Editing a minibinder against cytidine deaminase

The target is a cytidine deaminase from the Terrabacteria group: MSGHLDEALIAVAQRAREHAYAPYSGYAVGAAVRTRSGRVFTGCNVENASYGATVCAERVALWKAVSEGERDFEAIAVVTLNGGSPCGPCRQVMAEFAPDMRVIIADVHGNARVTTVRELLPDRFKPEDVMGEEM

The starting binder has 73 residues: DEREMLRPRVKYLINKTKEAFKDGHYEEGRAFAEILIKVLRENGYSEELIDRIKSALKSKHASPEEILALLRQ

Predicted complex (target, then binder):
Amino acid sequence: MSGHLDEALIAVAQRAREHAYAPYSGYAVGAAVRTRSGRVFTGCNVENASYGATVCAERVALWKAVSEGERDFEAIAVVTLNGGSPCGPCRQVMAEFAPDMRVIIADVHGNARVTTVRELLPDRFKPEDVMGEEM
Amino acid sequence: DEREMLRPRVKYLINKTKEAFKDGHYEEGRAFAEILIKVLRENGYSEELIDRIKSALKSKHASPEEILALLRQ
Repeated sequence: MSGHLDEALIAVAQRAREHAYAPYSGYAVGAAVRTRSGRVFTGCNVENASYGATVCAERVALWKAVSEGERDFEAIAVVTLNGGSPCGPCRQVMAEFAPDMRVIIADVHGNARVTTVRELLPDRFKPEDVMGEEM
Repeated sequence: DEREMLRPRVKYLINKTKEAFKDGHYEEGRAFAEILIKVLRENGYSEELIDRIKSALKSKHASPEEILALLRQ
């Protein structure tokens, strides 16, 4: 059951990614959220020169769904070039509405992994771990 | 044109990186830092200056404005 639905949701997210406005980072993201009622809402990232005004794809998709009265979410697919995880603010927004929602993280090559919003909340890497040891 | 976009791109990436590290979103910060480093290399910045930028990005004390100032030298 989930395999067909997950692949369909990834495909929708991948099409949404084509509309990304990312002239600053060049990192295009597409998202598609499926509600428990069976509706699908899409989003892409929209960057701004004022970096705090950037909105991630996941937030666009979720906020569209919430603005139409949806509160129950089953899964969200997030598609990027390399399969990167949702950003911190996106994790917080997802946790507000759906801590147990399945998160499908996919790249543009068909590779995907599944986790949950609850598992994503901690970011386990620190600056020194990411960019090598401090010195 | 390309040169006109370089400064806003670099400013954006520095700010996003520092914001992410400040908020504890280290995977996100790393991703933006890697993009920033690639942009700097593609635009002819020396590896010595890039290393200084990497160190400043990791530092709790270096502001985005101070990091941008390194690139104006």

Binder helix 1 lies against target Tyr24 and Ser25, in a loop, and Tyr51, in a helix. Binder helix 2 reaches target Tyr27, the stretch from Ser85 to Arg91, and residues near the C-terminus. All structures and outcomes here are computed predictions, not measurements. Each step edits the parent sequence, meaning the best binder so far, and is compared with it.

Step 1 is L13I+I35L. Binder Leu13 and Ile35, in helices 1 and 2, both touch target Ser25, and Ile35 also meets target Tyr27. Predicted affinity falls sharply. No reliable bound arrangement emerges. Both edits only move a side-chain branch, so shape may matter beside this loop.

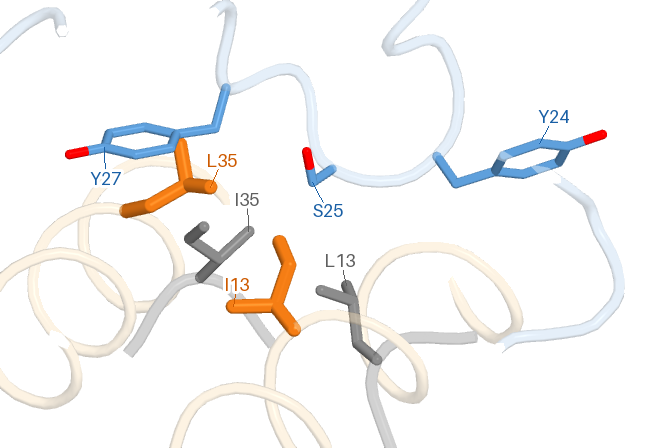
L13I and I35L, with old side chains gray and new ones orange, beside target Tyr24, Ser25 and Tyr27 in blue. Here and below, any dashes link polar atoms that lie close in one sampled model; the text counts only contacts that most of the models share.

Step 2 is R9Y+E19D, in helix 1. Binder Arg9 rests on target Tyr24 and hydrogen-bonds to its backbone, while Glu19 touches target Tyr51. This is a much poorer predicted binder, with no dependable placement. Tyrosine may miss the backbone bond, or the shorter aspartate may fall short of Tyr51.

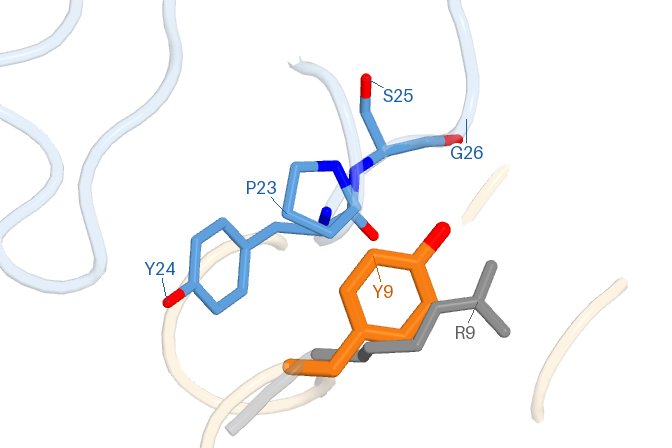
R9Y, overlaid on the parent's pose, near target Tyr24 and Ser25.

Step 3 is F21M+Y26W. Binder Phe21 touches target Pro127 and Met131. Binder Tyr26 lies along target Phe125 to Pro127, its backbone bonding to target Asp123. Predicted affinity is about unchanged, and the parent stays. Neither replacement holds a steady contact, suggesting that this C-terminal patch contributes little.

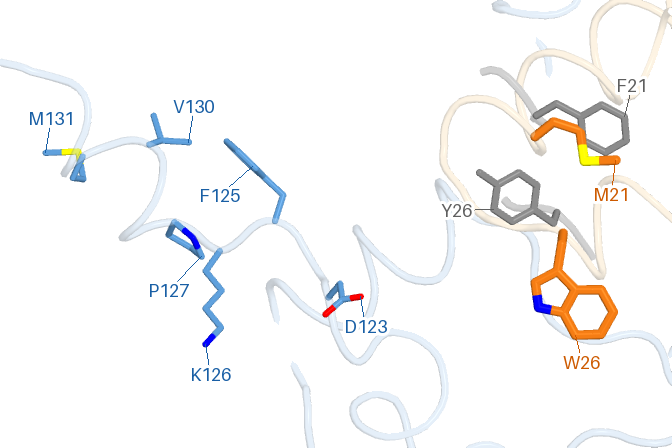
F21M and Y26W with target Asp123, Phe125, Pro127 and Met131.

Step 4, L13F+E19D, changes binder residues touching target Ser25 and Tyr51, respectively. The predicted effect is strongly negative, leaving the binding mode uncertain. Phenylalanine could crowd the loop, though E19D is now common to two large losses.

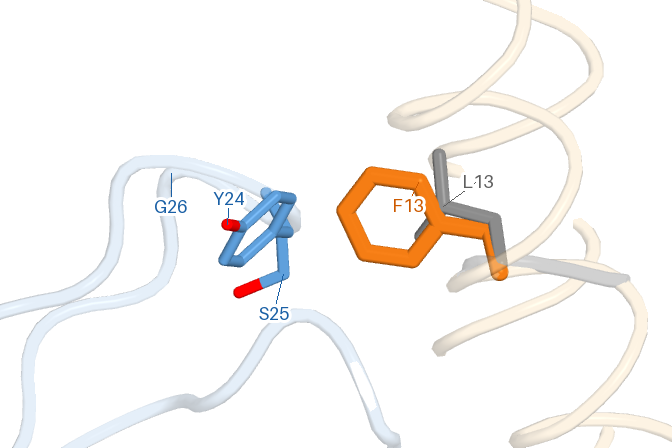
L13F, overlaid on the parent's pose, near target Tyr24 and Ser25.

Step 5 is P8K+E28N. Binder Pro8, in helix 1, touches target Tyr24. Glu28, in helix 2, contacts target Cys87 and bonds to the Gly88 backbone. Predicted affinity rises, and this becomes the parent sequence. Lys8 reaches target Ala49 as well as Tyr24, and Asn28 bonds to the target's Ser85 backbone. The binder shifts: its Glu19 gains a hydrogen bond to target Tyr51 and contact with Pro89, while its Tyr26 leaves target Lys126 and Pro127. Removing proline may steady the helix, and a short amide may suit the exposed loop backbone, but neither edit is tested alone.

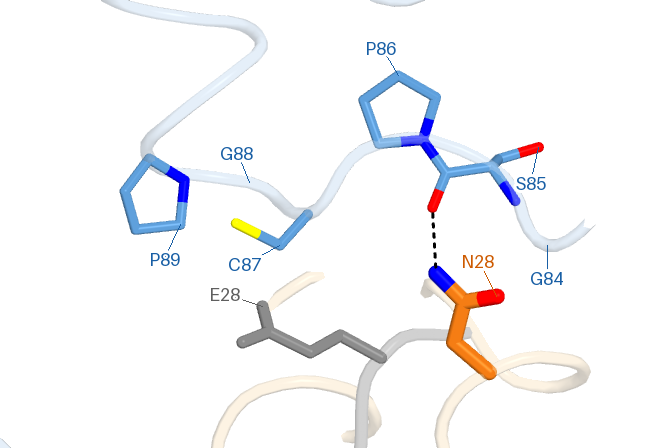
E28N beside the target stretch from Gly84 to Pro89.

Step 6 is L13N+K16R+A20D+A62V. Binder Leu13 touches target Ser25, Lys16 touches target Tyr51, and neither alanine has a lasting contact. The set is predicted to improve binding and is carried forward. Asn13 keeps the Ser25 contact and bonds to the target's Tyr24 backbone, as binder Arg9 loses its own bond there. Arg16 stays on Tyr51, Asp20 grazes target Cys87, and Val62 stays clear. Binder Phe32 and Ile35 also regain target Ser25. An amide pairing with loop backbone is again a plausible contributor.

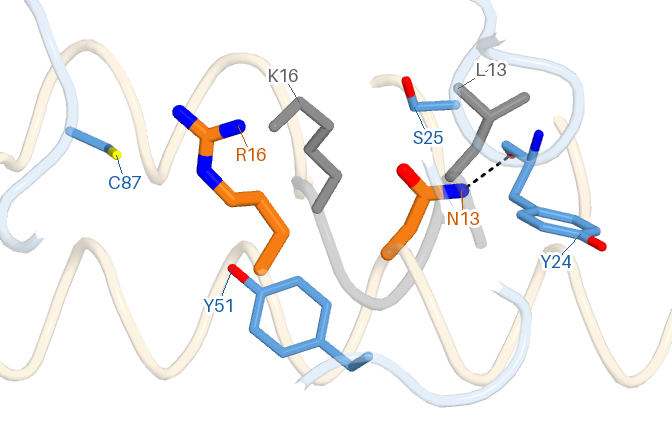
L13N and K16R with target Tyr24, Ser25 and Tyr51.

Step 7 is M5V+Y12Q+N15W+D23Y, all in helix 1. Binder Tyr12 sits among target Tyr24, Ser25, Glu47, Tyr51 and Thr54. Met5 touches target Tyr24, Asn15 meets target Tyr51, and Asp23 skims target Gly88 and Pro89. The variant is predicted to bind far worse and cannot be placed reliably. Losing the central Tyr12 ring is one likely cause.

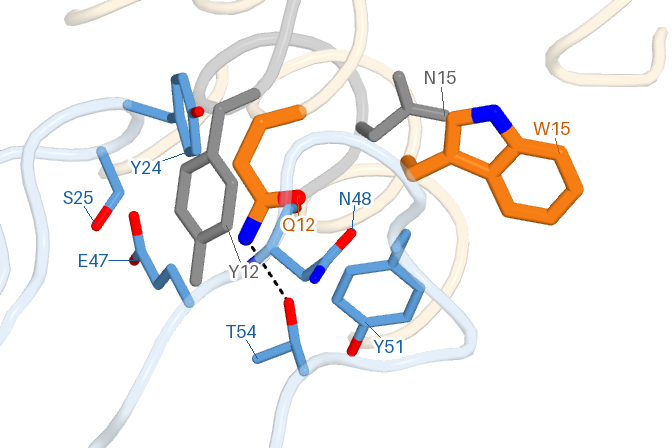
Y12Q and N15W among target Tyr24, Glu47, Tyr51 and Thr54.

Step 8 is N15Q+F32L. Binder Asn15 contacts target Tyr51, and Phe32, in helix 2, lies against target Ser25 and Tyr27. Predicted affinity falls steeply, with no convincing complex. Leucine may not replace the ring's broad face, although the longer glutamine could also be responsible.

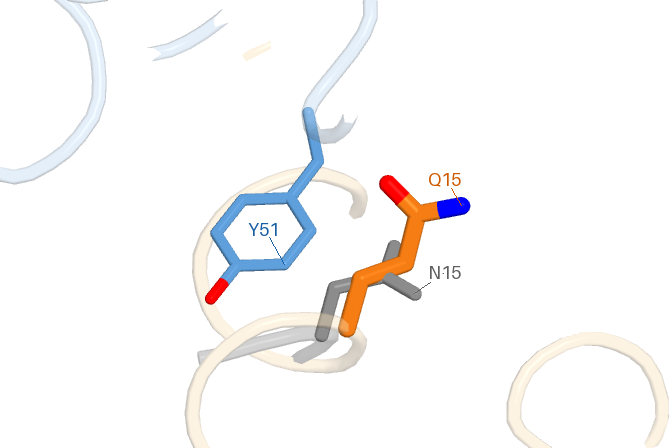
N15Q beside target Tyr51.

Step 9 is D1S+E19S+K22A+F32Y. Binder Asp1 and Lys22 have no regular target partner, Glu19 engages target Tyr51 and Pro89, and Phe32 covers target Ser25 and Tyr27. These edits are predicted to impair binding severely. Ser19 still touches Tyr51 but loses the hydrogen bond and Pro89, whereas Tyr32 keeps both contacts. That points toward serine's short reach, without clearing the added hydroxyl at 32.

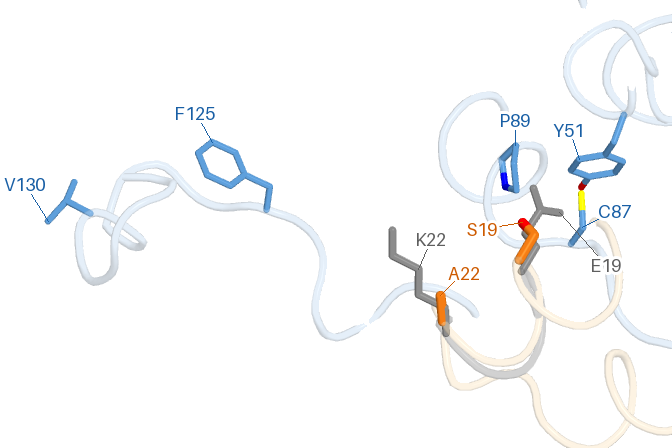
E19S and K22A with target Tyr51, Pro89 and Phe125.

Step 10 is R9W+Y12L+N13I+R16W. Binder Arg9, Tyr12 and Asn13 all engage target Tyr24, while Tyr12 and Arg16 meet target Tyr51. The result is a far poorer predicted binder without a trustworthy orientation. Isoleucine cannot make Asn13's side-chain hydrogen bond, the central ring is gone, and the tryptophans may crowd the interface.

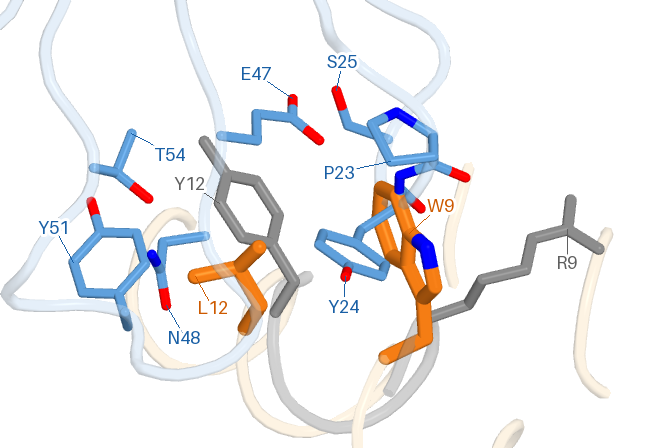
R9W and Y12L, overlaid on the parent's pose, near target Tyr24, Glu47 and Tyr51.

Step 11 is N15M+A31I. Binder Asn15 touches target Tyr51, and Ala31, in helix 2, only brushes target Asn82. The pair is predicted to bind better and becomes the parent sequence. Met15 stays against Tyr51, and Ile31 reaches target Tyr27. Each puts a nonpolar side chain against an aromatic ring, so either or both may bury more hydrophobic surface.

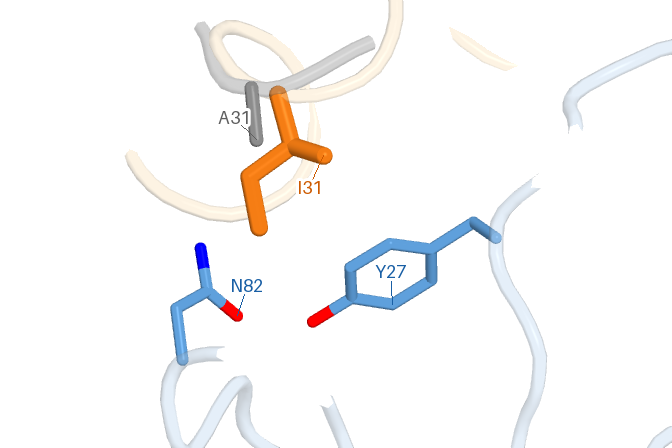
A31I with target Tyr27 and Asn82.

Step 12 is M15F+E19S+N28R+S59D. Binder Met15 and Glu19 contact target Tyr51, Asn28 bonds to target Ser85, and Ser59 is in a loop without steady contact. Predicted affinity falls a long way. Phe15 keeps Tyr51, Arg28 keeps the backbone bond and touches target Pro86 and Cys87, and Asp59 remains unengaged. Ser19 again loses the Tyr51 bond and target Pro89, making it a recurring suspect.

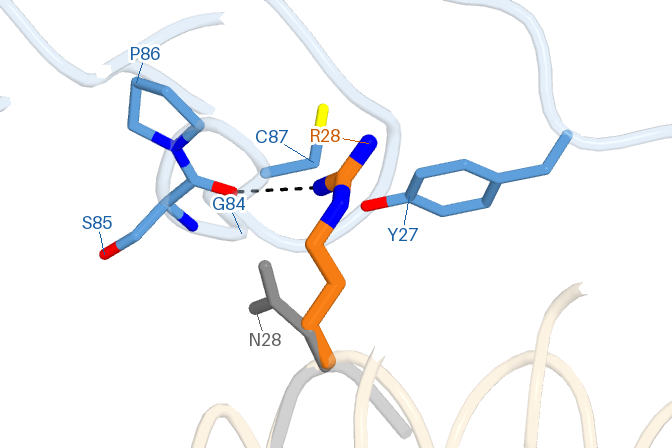
N28R beside target Ser85, Pro86 and Cys87.

Step 13 is K8L+I35N. Binder Lys8 touches target Tyr24 and Ala49, and Ile35 touches target Ser25. The predicted effect is negative. Leu8 retains both partners, and Asn35 bonds to the Ser25 backbone, but binder Asn13 loses its contact with that serine. A new hydrogen bond may not repay the lost packing.

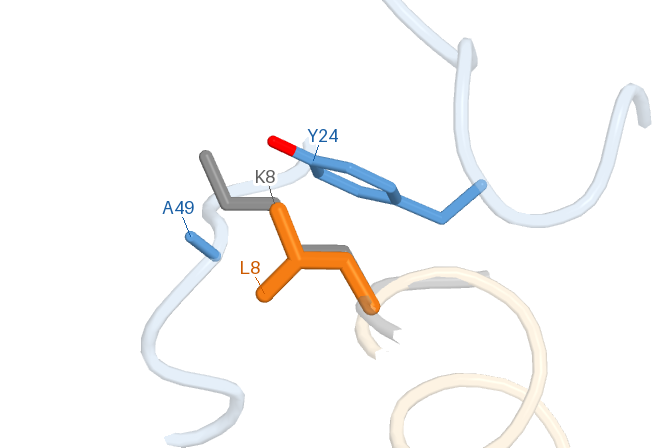
K8L with target Tyr24 and Ala49.

Step 14 is R9K+D20S. Binder Arg9 leans on target Tyr24, and Asp20 only just reaches target Cys87. The variant is predicted to bind worse. Lys9 still meets Tyr24, and Ser20 has no steady partner. These small contact changes do not explain the loss.

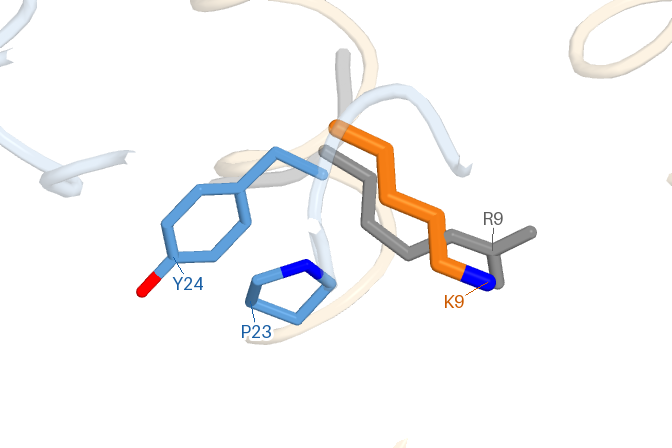
R9K near target Pro23 and Tyr24.

Step 15, V10I+S59D, alters a helix 1 residue and a loop residue, neither in regular contact with the target. Predicted affinity holds about level, so the parent stays. Neither new residue engages, which suggests S59D is not the main problem in step 12.

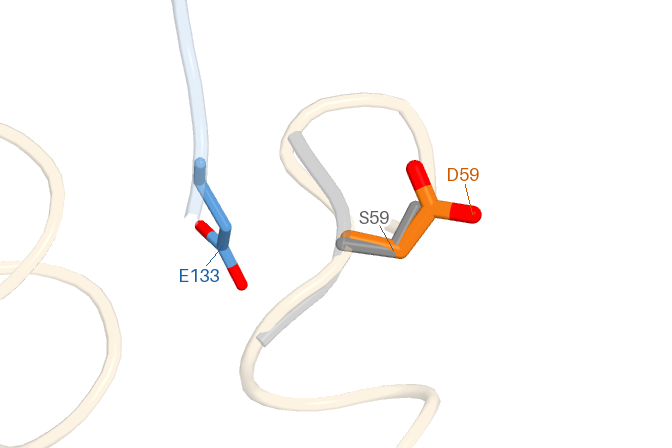
S59D near target Glu133, with the parent overlaid on the variant's pose.

Step 16 is E34G+L71A, in binder helices 2 and 4, where neither old residue steadily touches the target. Predicted binding is much the same, and the edits are dropped. Both positions remain outside the interface, though this says little about folding stability.

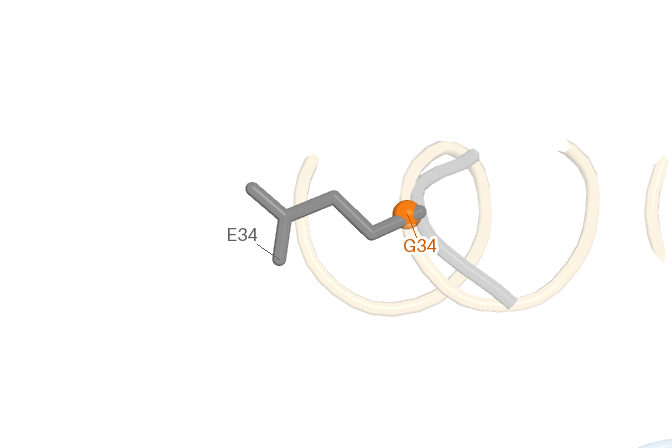
E34G, with no target residue close enough to draw.

Step 17 is K8W+F32L. Binder Lys8 contacts target Tyr24 and Ala49, and Phe32 contacts target Ser25 and Tyr27. The pair is predicted to impair binding greatly, and no clear binding mode remains. Tryptophan may be too bulky, but F32L also appears in step 8's large loss.

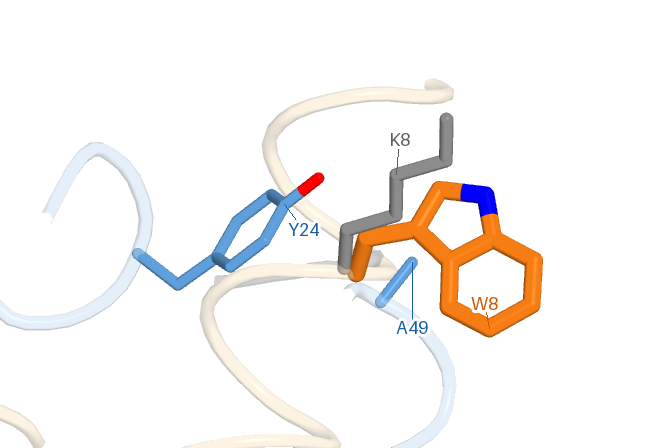
K8W, overlaid on the parent's pose, beside target Tyr24 and Ala49.

The best design comes from step 11. It carries P8K+L13N+N15M+K16R+A20D+E28N+A31I+A62V and is a far better predicted binder than the start, with a confidently modelled interface: DEREMLRKRVKYNIMRTKEDFKDGHYENGRIFAEILIKVLRENGYSEELIDRIKSALKSKHVSPEEILALLRQ

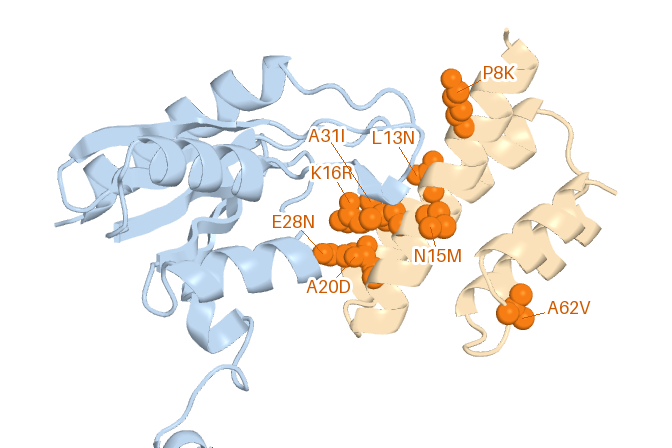
The final complex, with the target pale blue, the binder pale orange and side chains changed from the start as orange spheres.

The predictions favor a binder that covers target Tyr24, Tyr27 and Tyr51, though every preference is inferred from combined edits. On helix 1, they favor a central tyrosine at 12, the long side chains of Met5, Lys8 and Arg9 against target Tyr24, and Met15 and Arg16 against target Tyr51, with a glutamate at 19 long enough to hydrogen-bond to it. On helix 2, they favor nonpolar Ile31, Phe32 and Ile35 over target Ser25 and Tyr27. Asparagines at binder positions 13 and 28 suit the backbone of target Tyr24 and Ser85, while contacts near the target's C-terminus appear dispensable. The predictions argue against shortening binder Glu19, replacing Tyr12 or Phe32, or putting isoleucine or phenylalanine at 13.